The target is a DUF429 domain-containing protein from a Saprospirales bacterium.

Target sequence: MECLWGIDFGARRSGKTAVAIAIEGKVHFHQVEKGIDTDAWIENLMEKHPPTVVAIDAPLSLPAGWCGGIGDLFYRQCDEELKAMSPLFLGGLTGRAVKFSRKARVAGIDIIEAYPKGVVAKLLNCEYPEVGEDLSPLMKLLPEGTDLQLTAQPANEHQLDALICLVTAFRFAAEEAMTFGKYGEGLIYL

Starting nanobody, numbered sequentially along the chain: QVQLQESGGGLVQAGGSLRLSCAASGRTSSLSIVGWFRQAPGKEREFVTAIILRDGFTNYADSVKGRFTISRDNAKNTAYLQMNSLKPEDTAVYYCAGVEFDSDGRRIKEIYWGQGTQVTVSS

Folding the sequences together gives this model.
Amino acid sequence: MECLWGIDFGARRSGKTAVAIAIEGKVHFHQVEKGIDTDAWIENLMEKHPPTVVAIDAPLSLPAGWCGGIGDLFYRQCDEELKAMSPLFLGGLTGRAVKFSRKARVAGIDIIEAYPKGVVAKLLNCEYPEVGEDLSPLMKLLPEGTDLQLTAQPANEHQLDALICLVTAFRFAAEEAMTFGKYGEGLIYL
Amino acid sequence: QVQLQESGGGLVQAGGSLRLSCAASGRTSSLSIVGWFRQAPGKEREFVTAIILRDGFTNYADSVKGRFTISRDNAKNTAYLQMNSLKPEDTAVYYCAGVEFDSDGRRIKEIYWGQGTQVTVSS
Repeated sequence: MECLWGIDFGARRSGKTAVAIAIEGKVHFHQVEKGIDTDAWIENLMEKHPPTVVAIDAPLSLPAGWCGGIGDLFYRQCDEELKAMSPLFLGGLTGRAVKFSRKARVAGIDIIEAYPKGVVAKLLNCEYPEVGEDLSPLMKLLPEGTDLQLTAQPANEHQLDALICLVTAFRFAAEEAMTFGKYGEGLIYL
Repeated sequence: QVQLQESGGGLVQAGGSLRLSCAASGRTSSLSIVGWFRQAPGKEREFVTAIILRDGFTNYADSVKGRFTISRDNAKNTAYLQMNSLKPEDTAVYYCAGVEFDSDGRRIKEIYWGQGTQVTVSS
């Protein structure tokens, strides 16, 4: 069975990174502790539960103009389409995410950029969900025939965002995800 | 407002080195990014390198990777571009830029440009 991940990617030692892992139809949440190096922690977790698809809430590319190509210096087309923050405003988080994505692709993992705020705004068309709310609307975004069971409810906003990224991973794997941006500069999937 | 002043340009032989400085004055705490761009005769201005002031994240154009290093001295409000192994293709006017985002990072509020400093690399 495929192992799919959703990642809410936070600052290196902040303790704000969460991973939602789907294995054998069940979702498990993992959370890094404050002070622990998130990047090493994710790599160790991948050794235990190797994914085929990862959807991560972080920029996986830089604007074309920043890279010496034709385009805007500070925003990718996907950022403009979704009114997202500049990858450069996010600073070193973007650099870490780009590095992580390159390693994942060398390992044969399909890694995609997700955007939970975009899922809520474009697909749910409702207020951003809070911890403890009914997640049925979110779970209805899963591809038809997907039987996925949460082993626990998200314990915090980071686990909730990781779950939203996981839904994007399923939609991508089923070729149902929406895409934003232009090929070659980087795409955001919903 | 932010004012940027470049210095350190000049004539150098291929294989040589130069260090450019970009001194910032005014409301410098508003800057998120300081970077270097260059413009050769007959060409458009192109990105060289930048540093994100909050966390020191840097990026470099492929053409300068391994040869150029951006750094900064926060106490002096000054960014530096160390240019090593210079090539004739590096000949250009070099501009310092400072970037201010809106508070949520979704729009550029202002880009501040210096006047430029000429770098000429002879073969």

All structures and binding changes here are a computer model's predictions, not measurements.

Round 1 makes two edits in the binder's CDR2, p.Arg54Asn and p.Asn59Asp. Arg54 hydrogen-bonds to the backbone of target Phe89 and Leu90, and Asn59 rests against target Trp66. Predicted binding is weaker, so the starting design remains the template. The variant has no reliable pose. Asparagine may lack arginine's reach, or aspartate may put a charge against an aromatic ring.

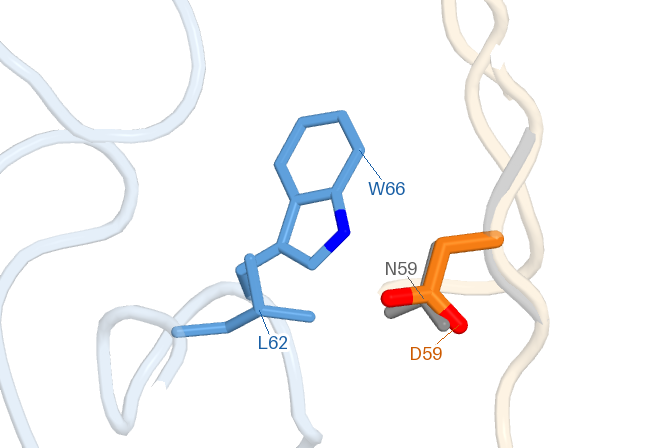
Edit p.Asn59Asp, laid onto the earlier pose near target Leu62 and Trp66, with the old side chain gray, the new one orange and target residues blue. The close-ups each come from a single predicted structure, whose polar contacts are dashed; the text follows the consensus of the predictions, so the two can differ.

Round 2 combines p.Asn59Gly, at the CDR2 position against target Trp66, with p.Asp104Glu in CDR3, where aspartate grazes target Met85 and Phe89. The pair gives stronger predicted binding and becomes the template. Gly59 only brushes Trp66, and Glu104 keeps the same faint contacts. Removing a polar side chain beside the ring may help, but neither edit can be credited alone.

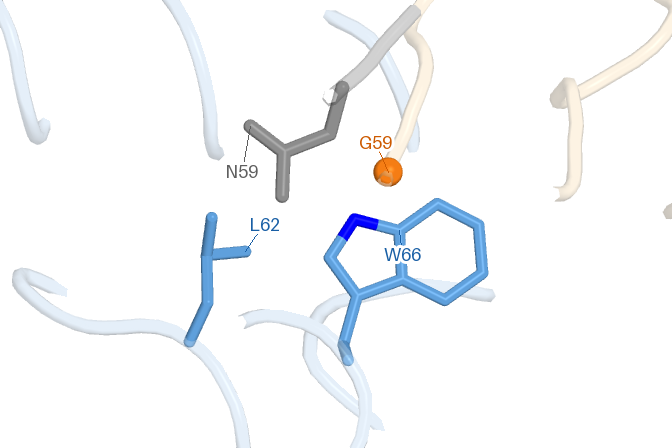
Edit p.Asn59Gly beside target Leu62 and Trp66.

Round 3 introduces p.Phe101Leu and p.Ser103Ile in CDR3. Phe101 lies against target Ser86 and Phe89, while Ser103 skims Phe89. Predicted binding is much weaker, and the model cannot place the binder with confidence. Leucine may be a poor substitute for a flat ring, or the branched isoleucine may disturb the loop.

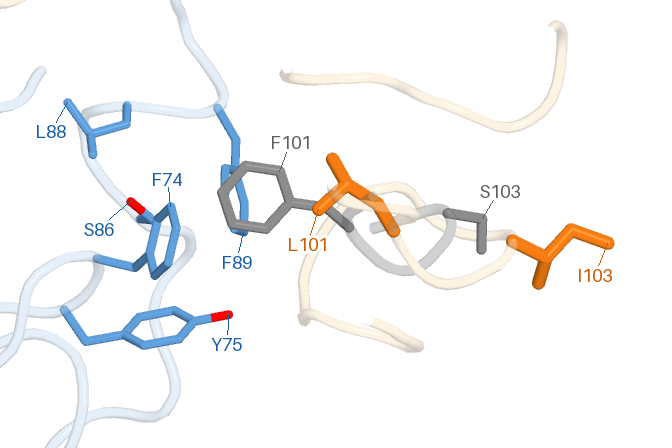
Edits p.Phe101Leu and p.Ser103Ile near target Phe74, Tyr75, Ser86, Leu88 and Phe89.

Round 4 tests p.Ile33Tyr in CDR1, where isoleucine nestles among target Trp66, Phe74 and Leu88. The result is weaker predicted binding. Tyrosine meets the same residues, so the contacts do not explain the loss. This hydrophobic patch may prefer a compact aliphatic side chain to a larger ring with a hydroxyl.

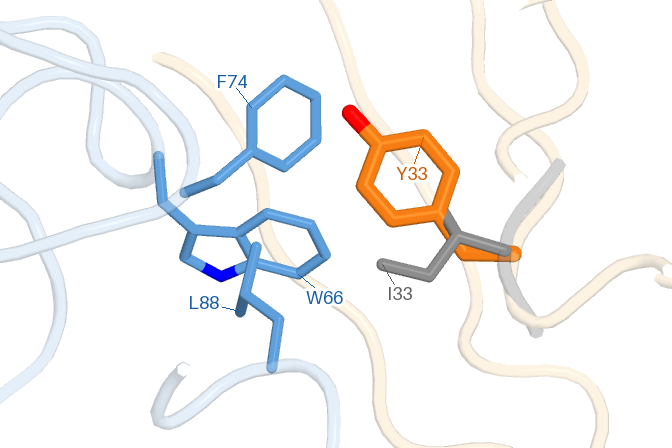
Edit p.Ile33Tyr among target Trp66, Phe74 and Leu88.

Round 5 makes p.Asp55Asn in CDR2, replacing an aspartate that hydrogen-bonds to the backbone of target Gly92. Predicted binding becomes far weaker, and no dependable pose emerges. The two side chains are nearly the same shape, which suggests that the carboxylate matters: it accepts hydrogen bonds from backbone NH groups more strongly than a neutral amide does.

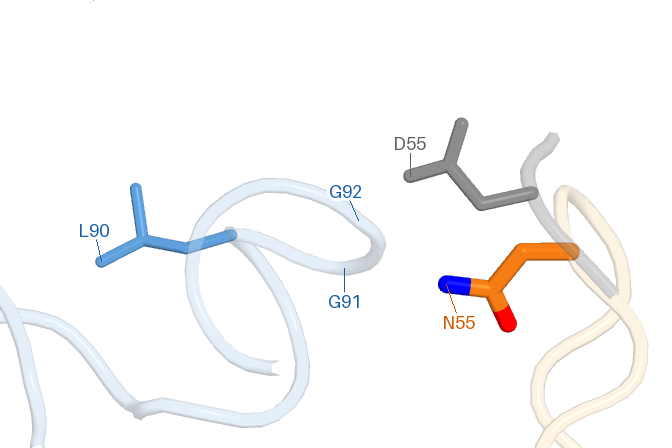
Edit p.Asp55Asn near target Leu90, Gly91 and Gly92.

Round 6 tries p.Ile51Met at a CDR2 residue that makes only glancing contact with target Trp66. Predicted binding is essentially unchanged, and the template stays. Methionine is just as peripheral, so exchanging one hydrophobic side chain for another here probably alters little at the interface.

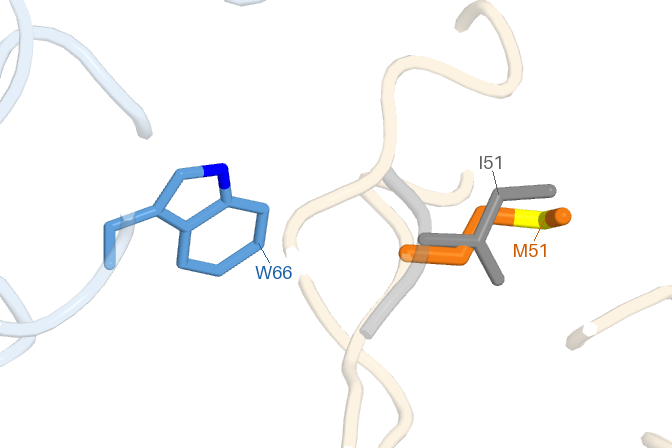
Edit p.Ile51Met near target Trp66.

Round 7 pairs p.Asp55Met in CDR2 with the CDR3 reversion p.Glu104Asp. Asp55 bonds to the backbone of target Gly92, and Glu104 lightly touches target Met85 and Phe89. Together the edits make predicted binding weaker. Met55 lies against Gly91 and Gly92 without the hydrogen bond, and Asp104 keeps the light contacts. Elsewhere the binder gains some packing, but its Ile108 loses a backbone bond to target Tyr75. Nonpolar contact may only partly replace the lost bonds.

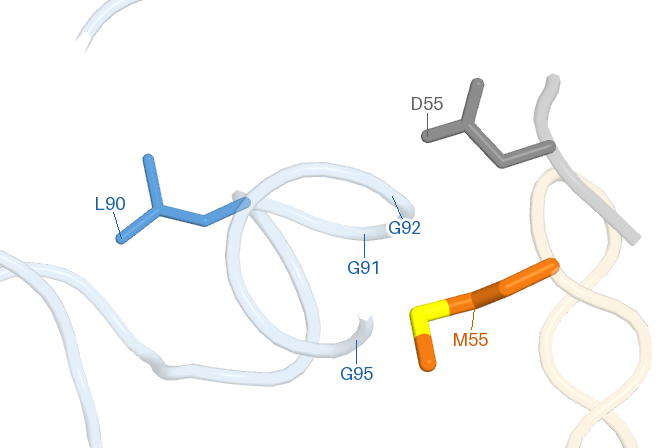
Edit p.Asp55Met beside target Leu90, Gly91, Gly92 and Gly95.

Round 8 makes p.Phe101Ser, exchanging the CDR3 ring that sits against target Ser86 and Phe89. This variant has weaker predicted binding. Serine still reaches Phe89 but not Ser86. Despite some new packing nearby, the backbone of binder Gly105 loses its bond to target Ser86, and those of binder Arg106 and Arg107 lose theirs to target Tyr75. The ring probably braces the loop for these bonds, which would also fit round 3.

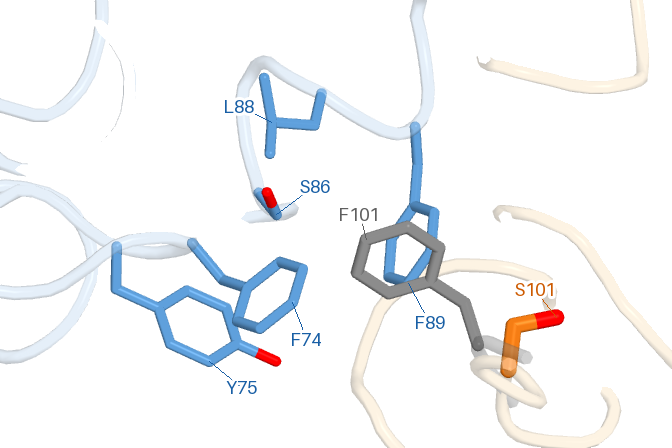
Edit p.Phe101Ser near target Phe74, Tyr75, Ser86, Leu88 and Phe89.

Round 9 brings p.Ser103Pro and p.Arg106Ser into CDR3. Ser103 grazes target Phe89. Arg106 bonds through its backbone to target Tyr75, bonds to the backbone of target Lys83, and lies near the positively charged target Lys117. Predicted binding is stronger, and both edits enter the template. Pro103 still grazes Phe89, while Ser106 only brushes target Tyr75, Lys83, Ala84 and Met85. Relief of charge repulsion may outweigh the lost bonds, and proline may stiffen the loop.

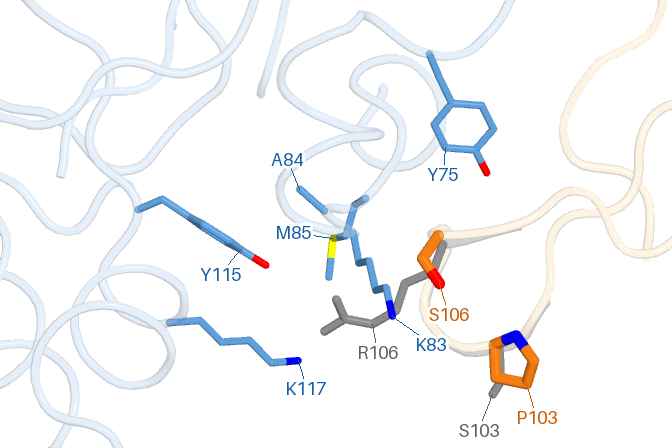
Edits p.Arg106Ser and p.Ser103Pro, with target Tyr75, Lys83, Ala84, Met85, Tyr115 and Lys117.

Round 10 joins p.Arg54Tyr in CDR2 to p.Arg107Ile in CDR3. Arg54 bonds to the backbone of target Phe89, and the backbone of Arg107 bonds to target Tyr75. Much weaker predicted binding follows, with the binder's placement uncertain. As in round 1, losing Arg54 may remove an anchor, though both rounds include another edit.

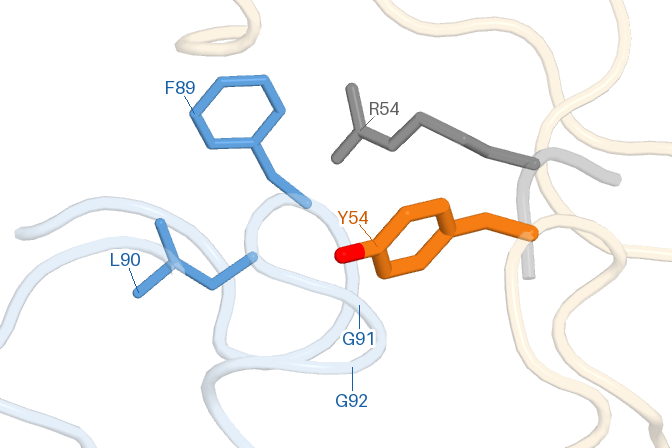
Edit p.Arg54Tyr near target Phe89, Leu90, Gly91 and Gly92.

Round 11 applies p.Ala50Leu in CDR2 and p.Pro103Phe in CDR3. Ala50 sits against target Trp66, and Pro103 skims target Phe89. Predicted binding is far weaker. Leu50 reaches target Leu88 as well as Trp66, while Phe103 gains nothing. Binder Ile33 loses Trp66, and binder Phe57 trades target Leu62 for Gly92. Leucine may crowd its neighbours, or the loop may miss proline's rigidity.

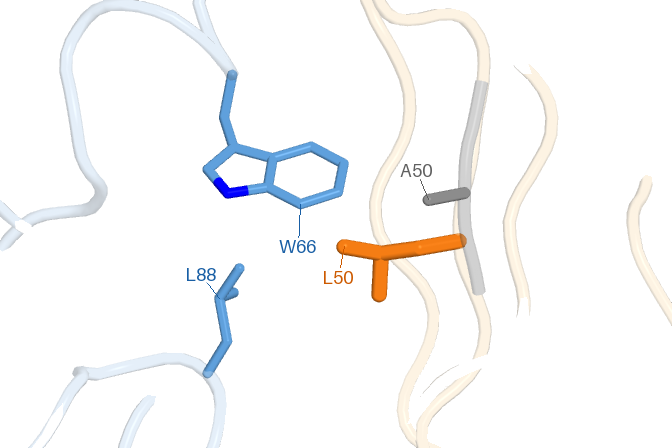
Edit p.Ala50Leu beside target Trp66 and Leu88.

Round 12 makes p.Asp55Gln and p.Thr58Met in CDR2. Asp55 touches target Gly91 and bonds to the Gly92 backbone, while the backbone of Thr58 bonds to target Trp66. The pair leaves predicted binding much weaker and yields no trustworthy pose. Given round 5, losing the carboxylate could be enough, though Met58 may contribute.

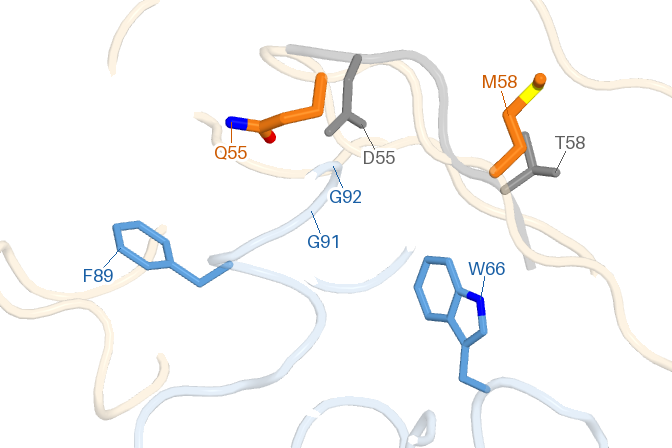
Edits p.Asp55Gln and p.Thr58Met near target Trp66, Phe89, Gly91 and Gly92.

Round 13 combines p.Ile52Gln in CDR2 with p.Glu104Asn in CDR3. Ile52 presses against target Trp66 and Leu88, and Glu104 brushes target Met85 and Phe89. Predicted binding comes out weaker. Gln52 gives up its predecessor's contacts to touch target Gly91 and bond to the Phe89 backbone, and binder Ile33 loses Trp66. Asn104 stays peripheral. A new hydrogen bond may not repay the lost hydrophobic packing, and the missing charge at 104 may also count.

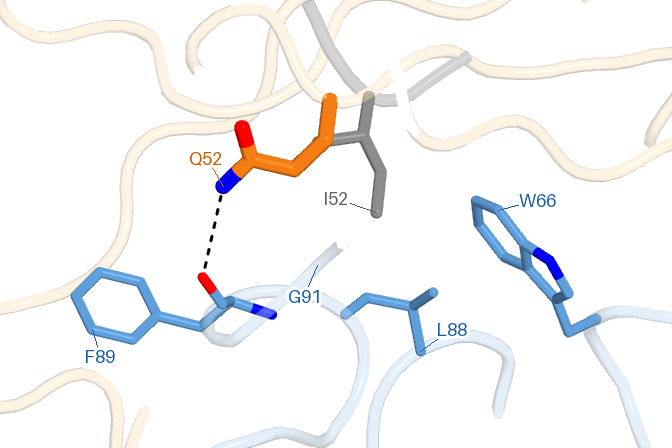
Edit p.Ile52Gln among target Trp66, Leu88, Phe89 and Gly91.

Round 14 tests p.Ile52Val, at the same CDR2 position against target Trp66 and Leu88. Predicted binding is much stronger, and the variant becomes the template. Valine keeps Trp66 and exchanges Leu88 for target Gly91. Binder Phe57 gains target Leu88 and Gly92, while binder Ile33 loses Leu88. Trimming a methyl group while staying hydrophobic probably lets the neighbouring Phe57 ring settle closer.

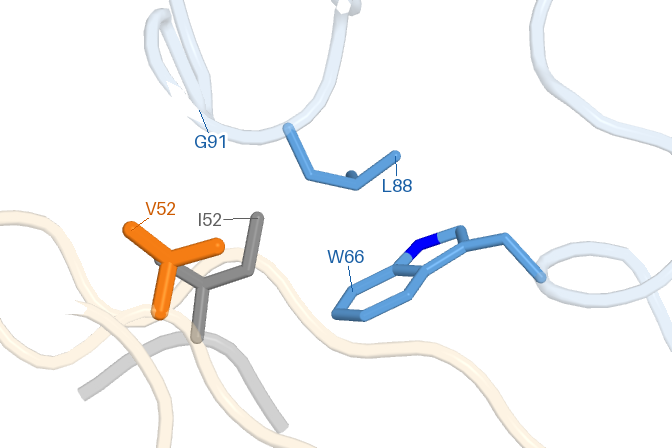
Edit p.Ile52Val among target Trp66, Leu88 and Gly91.

Round 15 introduces p.Ser106Tyr and p.Arg107Gly in CDR3. Ser106 lightly touches target Tyr75, Lys83, Ala84 and Met85, and the backbone of Arg107 bonds to Tyr75. The outcome is far weaker predicted binding. Tyr106 lies against Ala84 and Met85 and bonds to target Lys117, and Gly107 keeps the backbone bond. However, binder Thr58 loses its bond to target Trp66, and binder Asp62 loses contact with target Gly68. Tyrosine's bulk may tilt the binder, or glycine may loosen the loop.

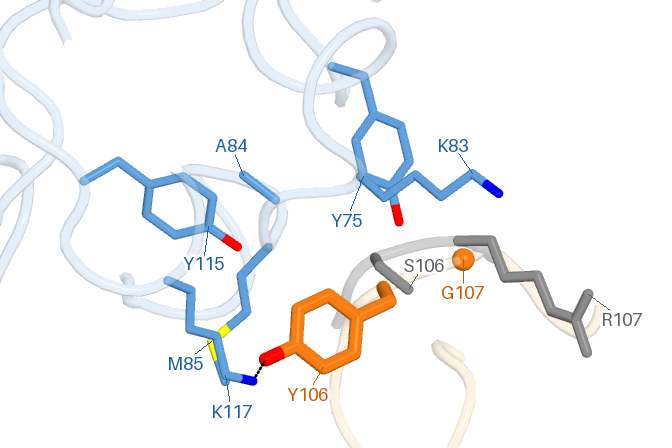
Edits p.Ser106Tyr and p.Arg107Gly, with target Tyr75, Lys83, Ala84, Met85, Tyr115 and Lys117.

The best design is the template from round 14, carrying p.Ile52Val, p.Asn59Gly, p.Ser103Pro, p.Asp104Glu and p.Arg106Ser. Its interface is modelled with confidence, and its predicted binding is much stronger than that of the starting design.

Final sequence: QVQLQESGGGLVQAGGSLRLSCAASGRTSSLSIVGWFRQAPGKEREFVTAIVLRDGFTGYADSVKGRFTISRDNAKNTAYLQMNSLKPEDTAVYYCAGVEFDPEGSRIKEIYWGQGTQVTVSS

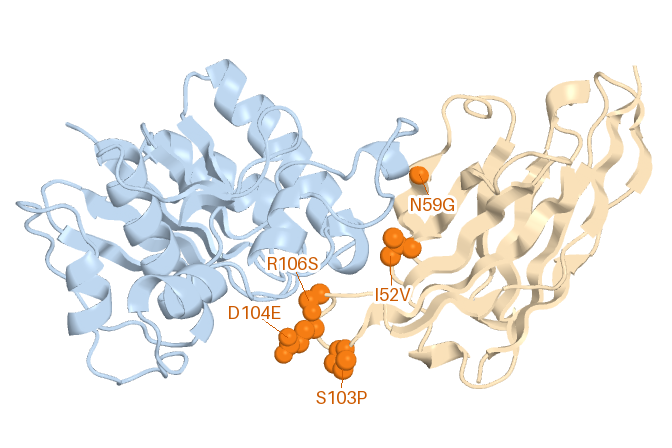
The final complex, with the target pale blue, the binder pale orange and the side chains that differ from the start as orange spheres.

The predictions favor a close hydrophobic fit over target Trp66, Phe74 and Leu88. The binder provides it with compact side chains at Ile33, Ala50 and Val52, and with the Phe57 ring, which spreads from target Leu62 to Gly95. Binder Phe37 and Phe47 cover target Leu73, while binder Val99 and Ile108 meet Phe74. An aromatic ring at binder position 101 appears to support the CDR3 backbone bonds to target Tyr75 and Ser86.

For polar contacts, the predictions favor binder Arg54 and Asp55, which bond to the backbone of target Phe89 and Gly92 respectively. Near target Lys117, they favor a small neutral residue at binder position 106 and Glu104, which forms a salt bridge with that lysine in the final model. These preferences, like those for binder Arg54, Ala50, Gly59 and Pro103, rest on paired edits and are less certain.

The clearest things to avoid are neutralizing binder Asp55, stripping the ring from binder Phe101 and enlarging binder Ile33 to tyrosine. Extra bulk at binder positions 50 and 106, or a polar side chain at 52, also accompanies weaker predicted binding, even when it brings new contacts.